# An antibody Fv against a bacterial winged helix DNA-binding protein

Target sequence: MPTLPELPSTLAKSPHFQVERVRRHTKDEVERTLAKHDSTMREYWILTCVDGEPMSQRQLSELLTIDASDMVRLIDNLENNNWVTRERDPKDRRRQIVAATKKGTKVLAKLAADVAEAEDRALEASSNKQLKSLRKLSQALDGDD

Starting Fv sequences: VH: QVQLQESGPGLVKPSETLSLTCTVSGFSISGDLWHWVRQAPGKGLEWLGVISTLGFTDYNTPFTSRLTISVDTSKNQFSLKLSSVTAADTAVYYCARLRNLKGGHWGQGTLVTVSS VL: EIVLTQSPDFQSVTPKEKVTITCRASQSISKYLHWYQQKPDQSPKLLIKHASQLLSGIPSRFSGSGSGTDFTLTINSLEAEDAATYYCQQMLSRPFTFGQGTKLEIK

The predicted pose of the binder on its target:
């Protein structure tokens, strides 16, 4: 049985590669968890956003960095499950606003609990100090200047 | 620092409802999962259920018909009601934050005795 | 429901000796097992998370090992203050169950 060679030191120490490894670990566990509900990570993000306040498809695409064609498909899937609705903007009838339904809000509460537990499992080796540092790093991306 | 404190009556009559409140200080309860655990005298720990501030609840199977957990975000509190109690419900009741990433936090516990 | 079975239920031990407590899960829980210490009239205290990660402030004489269904808590040189009841807990899936406990007393 061949053994895998060690990861080159330059790559192992690269912040870009380190972030990618963490991203993949959390993504894999969260996606596995959401698949039990016939849902995906990006659908969960959209549902979370519109539960707080109705939003247009363009606003969602910009906020979540999801291209417009994927956003249409994701919202179609959420609407087919009756988790969101589309409403015409009363001030611009050509624009549609996405809002969570009562069913969507109830489902979101369960999904959010399951995702929180999945994140704990995915980051099992992490200390509280490491997680605080991760939060600070993420916040720094928004808080320049 | 996060602190949890249970409060409520220490004596409850059989067939009545046991009611406890956990007050959380040093941390907002929003966006987290909050647990109740109990321990009968001389016995082990028993998980009762969990609540989120989004309205999610899940109860351990023996308690699904009698247990209600609720949250009041404006008071930073969550609460437990256990109906139709018997002497078997006599225990120390703990509120807890059990997310493993954050090391867990437990209240001091409060003894509730079910007796005539 | 995932059942956790600890062994032994009770052990009387001499200071400085090595103590081993086991926890067996009724199905695989990967590494998602925690160990608690509880002294009389106190809340449980988390010692070890995820089978083997010692919490800050916990003496290095405590260690944990295992994955899947079989887990072990070890106290390498018992001290008198370690007299307590020890519980394992799984947090893979709800309901989050505990083992029945292991009481350690000093001879």
């Amino acid at each position: 049985m061949p053994t895998l060679p060690e990861l080159p030191s330059t790559l192992a120490k690269s912040p870009h590669f380190q972030v990618e490894r963490v991203r993949r670990h959390t993504k894999d566990e969260v996606e596995r968890t959401l698949a039990k509900h016939d849902s995906t990570m990006r659908e969960y993000w959209i549902l979370t956003c519109v539960d707080g306040e109705p939003m247009s498809q363009r606003q969602l695409s910009e906020l979540l960095t999801i291209d417009a064609s994927d956003m249409v498909r994701l919202i179609d899937n959420l609407e087919n499950n009756n988790w969101v609705t589309r409403e015409r903007d009363p001030k611009d009838r050509r624009r549609q606003i996405v809002a969570a339904t009562k069913k969507g809000t109830k489902v979101l509460a369960k999904l959010a609990a399951d995702v929180a537990e999945a994140e704990d499992r995915a980051l099992e080796a992490s200390s509280n100090k490491q997680l605080k540092s991760l939060r600070k790093l993420s916040q720094a991306l928004d808080g320049d200047d | 620092q996060v602190q949890l404190q249970e409060s409520g009556p220490g004596l409850v009559k059989p067939s009545e409802t046991l009611s406890l409140t956990c007050t959380v200080s040093g941390f907002s309860i929003s966006g987290d999962l909050w647990h109740w655990v109990r321990q009968a005298p001389g016995k082990g720990l028993e998980w009762l259920g969990v609540i989120s501030t989004l309205g999610f609840t899940d109860y351990n199977t023996p308690f699904t018909s009698r247990l209600t957990i609720s949250v009041d975000t404006s008071k930073n509190q969550f609460s437990l009601k256990l109906s139709s109690v018997t002497a078997a419900d006599t225990a120390v009741y703990y509120c807890a934050r059990l997310r493993n990433l954050k090391g867990g936090h437990w209240g001091q516990g409060t003894l509730v005795t079910v007796s005539s | 429901e995932i059942v956790l079975t600890q062994s032994p239920d009770f052990q009387s031990v001499t200071p400085k000796e090595k103590v081993t407590i086991t926890c067996r899960a009724s199905q695989s829980i990967s590494k998602y097992l925690h160990w608690y210490q509880q002294k009389p009239d106190q809340s449980p205290k988390l010692l070890i998370k995820h089978a083997s990660q010692l919490l800050s402030g916990i003496p290095s004489r405590f260690s944990g090992s295992g994955s899947g269904t079989d887990f072990t808590l070890t106290i390498n040189s018992l001290e008198a203050e370690d007299a307590a009841t020890y519980y394992c807990q799984q947090m893979l899936s709800r309901p989050f169950t505990f083992g029945q406990g292991t009481k350690l007393e000093i001879k």

The site on the winged helix protein ran along a helix from A109 to L123, through a loop from E124 to S127, and into a helix bearing N128 and L131. Alanines lay among acidic residues there, including D114, E117, D120 and E124. In the starting design, the heavy chain covered target A109, A113, D120 and the two leucines, while the light chain met D114, E117, R121 and the loop.

All structures and effects on binding were computed, and none was tested experimentally. Residues are numbered sequentially along each chain. Each mutant was compared with its parent, the best design up to that point.

## Heavy-chain contacts at the ends of the site

Following heavy-chain G103F, the Fv was predicted to bind far less tightly. This CDR-H3 glycine had only grazed target N128, and the mutant could not be placed reliably on the target. A phenyl ring may have lacked room, or the loop may have needed the backbone freedom of glycine.

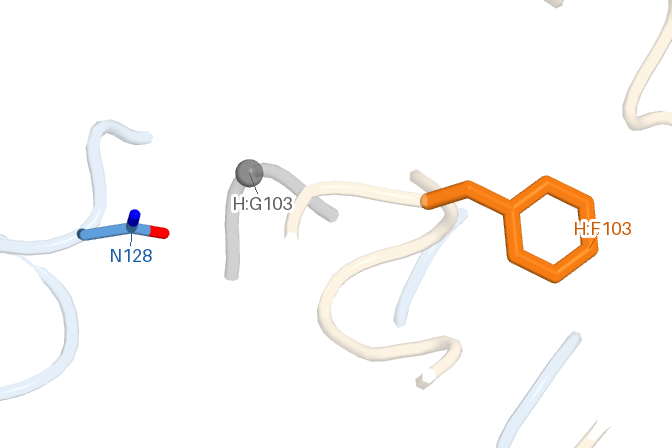
Heavy-chain G103F is overlaid on the parent's pose near target N128, with the old side chain gray, the new one orange and the target blue. Each close-up shows one of several predicted models, with close polar atoms joined by dashes; the text goes by what most predictions agree on, which may be fewer bonds.

With heavy-chain G55A, the modeled hold on the target was essentially unchanged. The CDR-H2 glycine had brushed target A109, and alanine made no consistent contact, suggesting a peripheral position that tolerated a methyl group. The parent was kept.

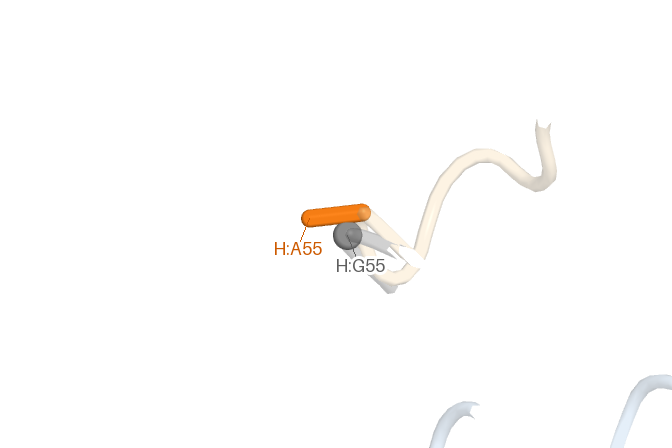
Heavy-chain G55A is shown, with no target residue near enough to be drawn.

Predicted binding strength for heavy-chain F56Y was lower than for the parent. The CDR-H2 phenylalanine had rested against target A109, K110 and A113, whereas the mutant gave no dependable pose. Two alanines and the hydrocarbon stem of a lysine offer a largely nonpolar surface, which may have suited the added hydroxyl poorly.

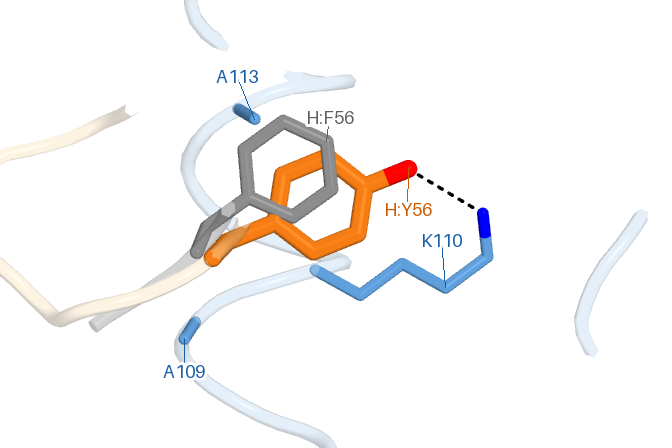
Heavy-chain F56Y is shown with target A109, K110 and A113.

## The helix face and the adjoining loop

According to the prediction, heavy-chain R99L and L101I together made the Fv better at holding the target. In CDR-H3, R99 had formed a salt bridge with target D120; leucine gave this up and lay against A116, E117 and D120. Isoleucine at 101 kept the contacts with target D120, L123 and L131, reached E119, and added a backbone hydrogen bond to D120. Broader packing may have outweighed the lost ion pair, although this mutant could not apportion the gain. It became the parent.

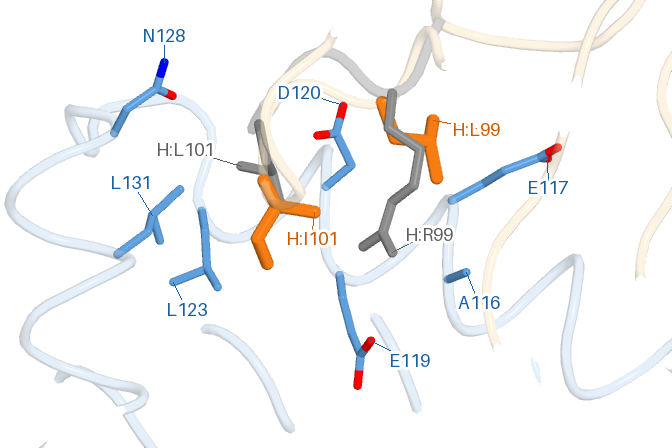
Heavy-chain R99L and L101I are shown with target A116, E117, E119, D120, L123, N128 and L131.

Once light-chain Q53N was in the sequence, computed affinity was higher. In the parent, this CDR-L2 glutamine only skimmed target E124, A125 and S126. Asparagine settled against A125 and hydrogen-bonded to its backbone, so the shorter amide apparently matched the distance to the loop. Light-chain H34 and H50 also gained contacts with target E124 and A125, respectively, and heavy-chain I101 gained a backbone hydrogen bond to target R135. The replacement was carried forward.

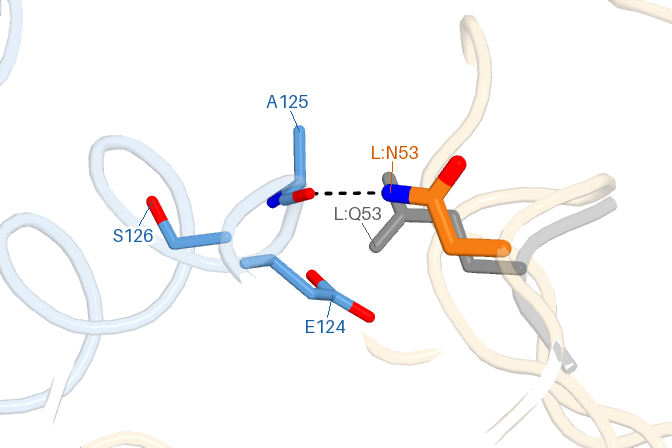
Light-chain Q53N is shown beside target E124, A125 and S126.

The mutant combining heavy-chain F56V and light-chain F96N was classed by the prediction as strongly affinity-lowering. The first ring had covered target A109, K110 and A113, and the second, in CDR-L3, had leaned on target E117. No reliable complex emerged. Lost aromatic packing was a plausible cause, but neither replacement could be singled out.

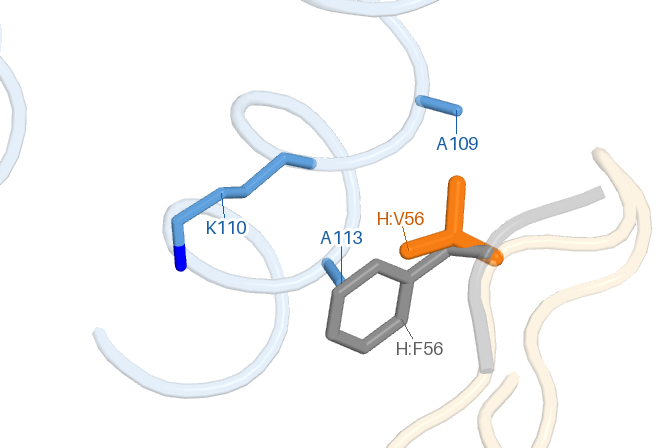
Heavy-chain F56V is overlaid on the parent's pose with target A109, K110 and A113.

## CDR-H3 around target D120 and L123

Following heavy-chain N100V, the Fv was expected to bind more tightly. Valine preserved the backbone hydrogen bond to target D120 and added packing against E124, as did light-chain Y32. Heavy-chain I101 lost its contacts with target E119 and R135, and light-chain H34 lost target E124. A compact nonpolar group against the glutamate's stem may have more than repaid these losses. This mutant became the parent.

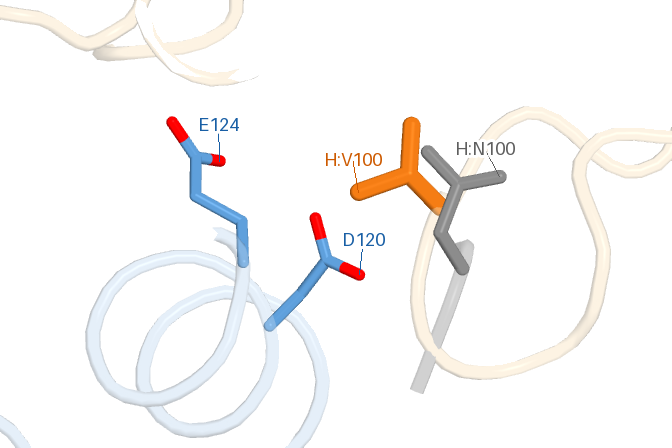
Heavy-chain N100V is shown with target D120 and E124.

With heavy-chain I101L, the predicted hold loosened. Restoring leucine kept the backbone hydrogen bond to target D120 and the packing against D120, L123 and L131, but contact with E124 disappeared. Because the two residues are isomers, the preference for isoleucine in this parent probably reflected shape.

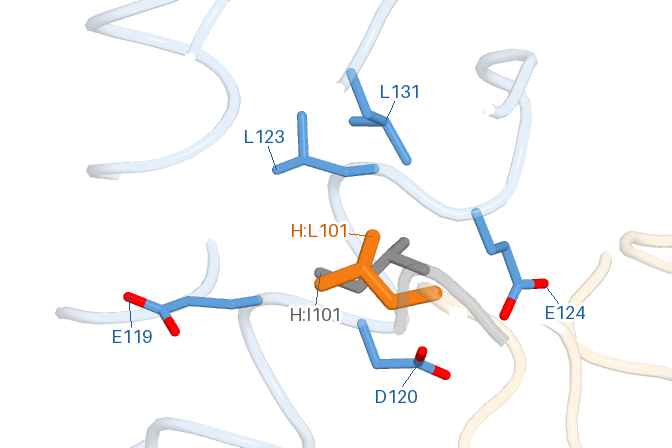
Heavy-chain I101L is shown with target E119, D120, L123, E124 and L131.

Modeled binding strength for heavy-chain I101E with light-chain F96Y was far below the parent's. Glutamate retained the contacts with target D120 but lost L123, E124 and L131. Tyrosine exchanged packing against target E117 for a hydrogen bond to it. Placing a carboxylate beside leucines and acidic residues was probably costly, though the tyrosine may have contributed.

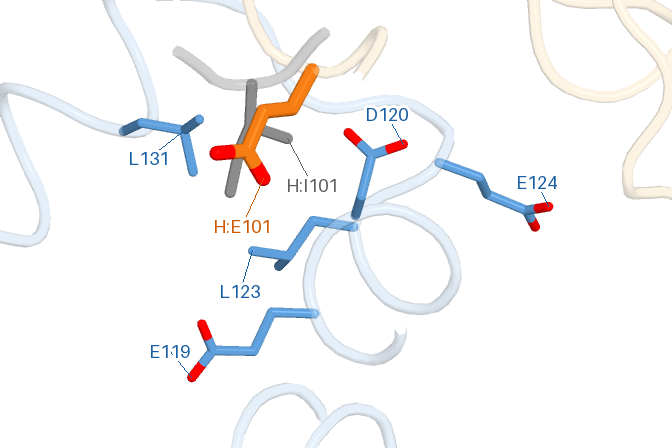
Heavy-chain I101E is shown with target E119, D120, L123, E124 and L131.

## CDR-L1 and CDR-L3 on the charged surface

According to the prediction, light-chain Y32Q and R94S made the Fv much worse at holding the target. Y32 had lain against target R121 and E124, while R94 had formed salt bridges with target D114 and E117. The mutant had no trustworthy pose, and the loss of the ring, the charge or both could have been responsible.

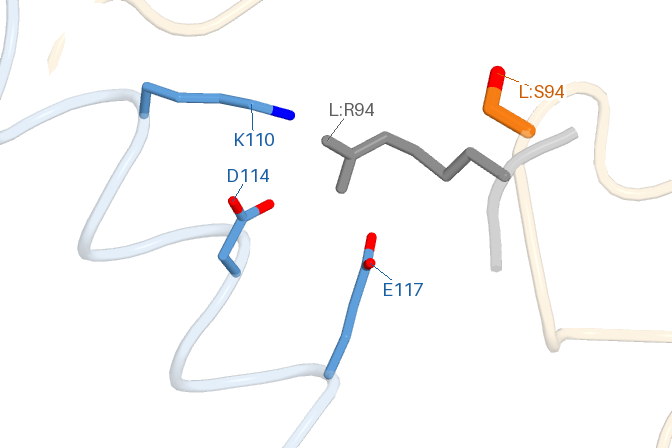
Light-chain R94S is shown with target K110, D114 and E117.

Once light-chain K31H was introduced, expected affinity was lower. The CDR-L1 lysine had scarcely reached target E124 in the parent, whereas histidine packed against it and formed a hydrogen bond. Light-chain H50 and N53 gained hydrogen bonds too, but heavy-chain V100 and light-chain Y32 and K49 each lost an interaction with target E124. These mixed changes did not clearly explain the result.

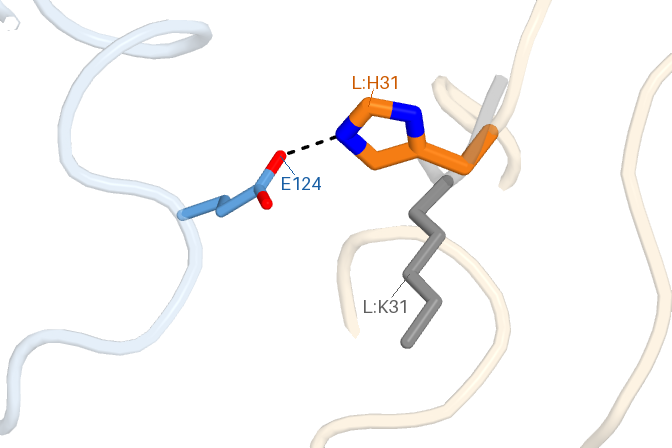
Light-chain K31H is shown beside target E124.

Light-chain F96D was computed to be strongly affinity-lowering. The phenylalanine had rested on target E117, and no convincing pose was found with aspartate. The replacement removed a ring and probably set a negative charge beside that glutamate. Every mutant that altered F96 fared far worse, but only this one changed it alone.

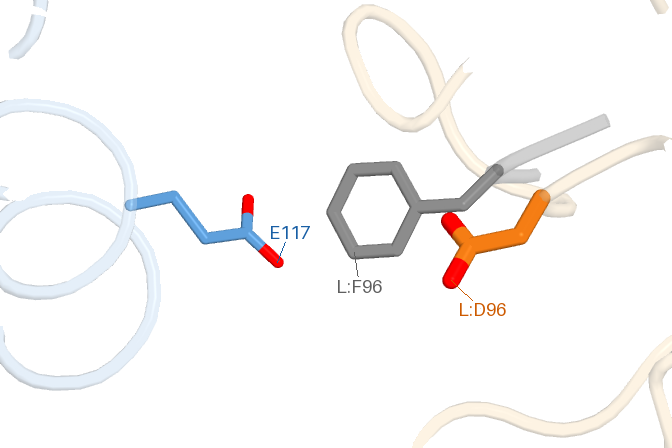
Light-chain F96D is shown beside target E117.

## CDR-H3 along the acidic stretch

Following heavy-chain V100Y, the Fv was predicted to bind less tightly. The backbone hydrogen bond to target D120 survived, but packing against E124 did not. Light-chain H50 and N53 also lost hydrogen bonds to the target loop, although light-chain K31 gained a salt bridge with E124. The bulky ring may have disturbed the fit where the two antibody chains met the loop.

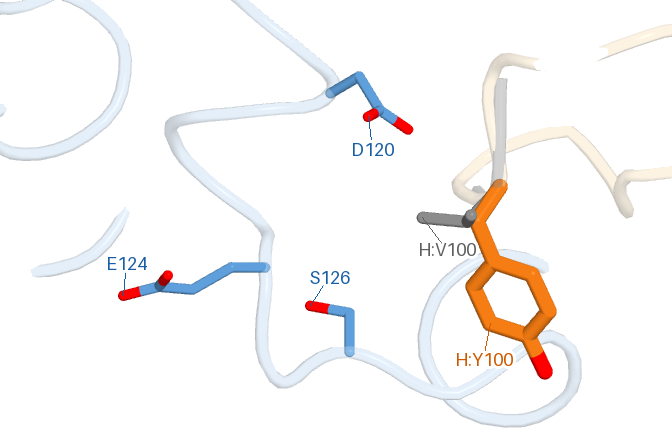
Heavy-chain V100Y is shown with target D120, E124 and S126.

With heavy-chain L99D, the modeled grip weakened. Leucine had spanned target A116, E117 and D120, whereas aspartate touched only D120 and brought like charges together. Repulsion and reduced nonpolar contact were both likely penalties.

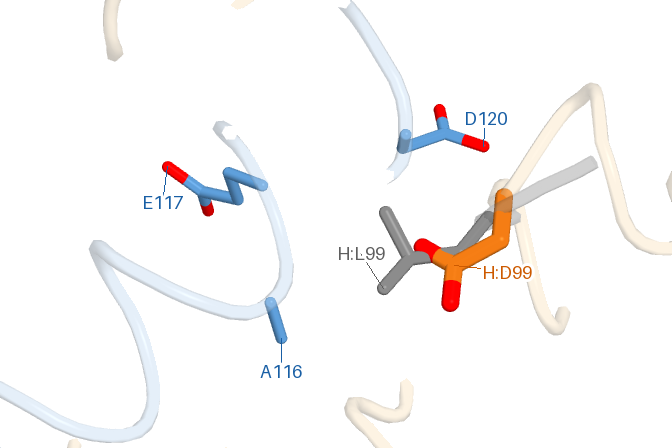
Heavy-chain L99D is shown with target A116, E117 and D120.

## From the alanine patch to the loop

Predicted binding strength for heavy-chain F56Y with light-chain N53T fell below the parent's. Tyrosine kept the contacts with target A109, K110 and A113 and added a hydrogen bond to K110. Threonine lost asparagine's hydrogen bond to the target A125 backbone and only brushed E124 and A125. Since F56Y alone had fared worse in an earlier parent, the decline could not be assigned simply to threonine.

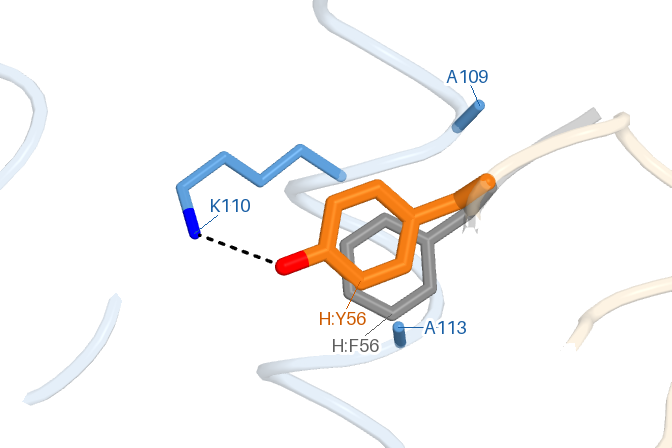
Heavy-chain F56Y is shown beside target A109, K110 and A113.

According to the prediction, light-chain R94N left the Fv much worse at holding the target. Despite lying near the like charge of target K110, arginine had paired with D114 and E117 and packed against the latter. The mutant could not be positioned with confidence. A short, neutral amide presumably supplied neither the reach nor the charge, consistent with the double mutant that carried serine here.

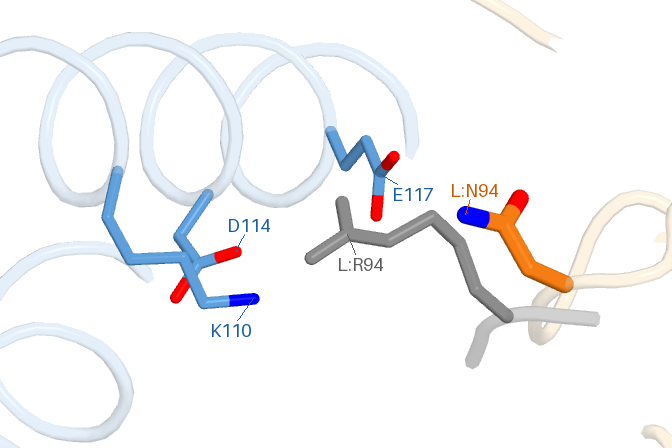
Light-chain R94N is shown with target K110, D114 and E117.

Once heavy-chain L99F was in place, computed affinity was far lower. Phenylalanine still touched target E117 and D120 but lost leucine's contact with A116. That change alone hardly explained so large a decline, though a rigid ring may have fitted the helix less well than a branched aliphatic chain.

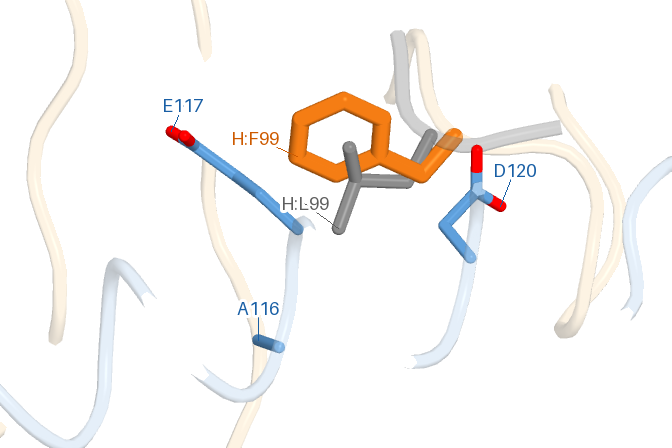
Heavy-chain L99F is shown with target A116, E117 and D120.

## The interface as a whole

The best design carried heavy-chain R99L, N100V and L101I with light-chain Q53N. It ranked far above the start, and its interface was predicted with moderate confidence.

Final Fv sequences: VH: QVQLQESGPGLVKPSETLSLTCTVSGFSISGDLWHWVRQAPGKGLEWLGVISTLGFTDYNTPFTSRLTISVDTSKNQFSLKLSSVTAADTAVYYCARLLVIKGGHWGQGTLVTVSS VL: EIVLTQSPDFQSVTPKEKVTITCRASQSISKYLHWYQQKPDQSPKLLIKHASNLLSGIPSRFSGSGSGTDFTLTINSLEAEDAATYYCQQMLSRPFTFGQGTKLEIK

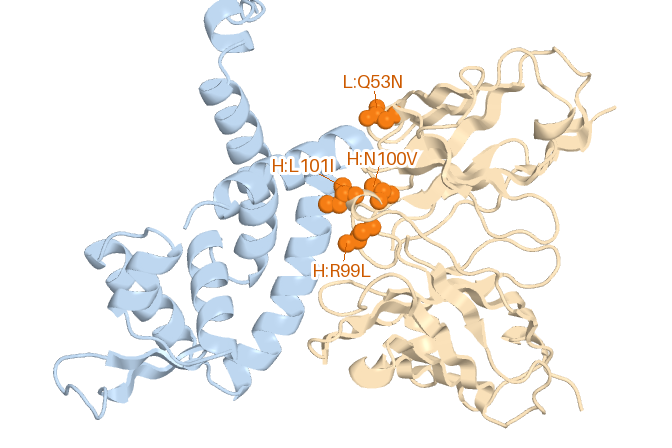
The whole final complex is shown with the target pale blue, the Fv pale orange and the side chains that differ from the start as orange spheres.

Although the site was acidic, the predictions favored aliphatic side chains in CDR-H3: heavy-chain L99 against target A116, E117 and D120, V100 against target E124, and I101 reaching target L123 and L131, with the backbone of the last two bonded to D120. They favored keeping phenylalanine at heavy-chain 56, over the alanine patch, and at light-chain 96, against target E117. The preferred polar partners were light-chain R94 for target D114 and E117, and the short amide of light-chain N53 for the target A125 backbone. Light-chain Y32, K49 and H50 surrounded target E124, though none was varied alone.

The predictions disfavored carboxylates facing the acidic helix, aromatic rings at heavy-chain 99, 100 and 103, and short neutral residues at light-chain 94. An added hydrogen bond or salt bridge did not ensure a better design, particularly when existing packing was lost with it.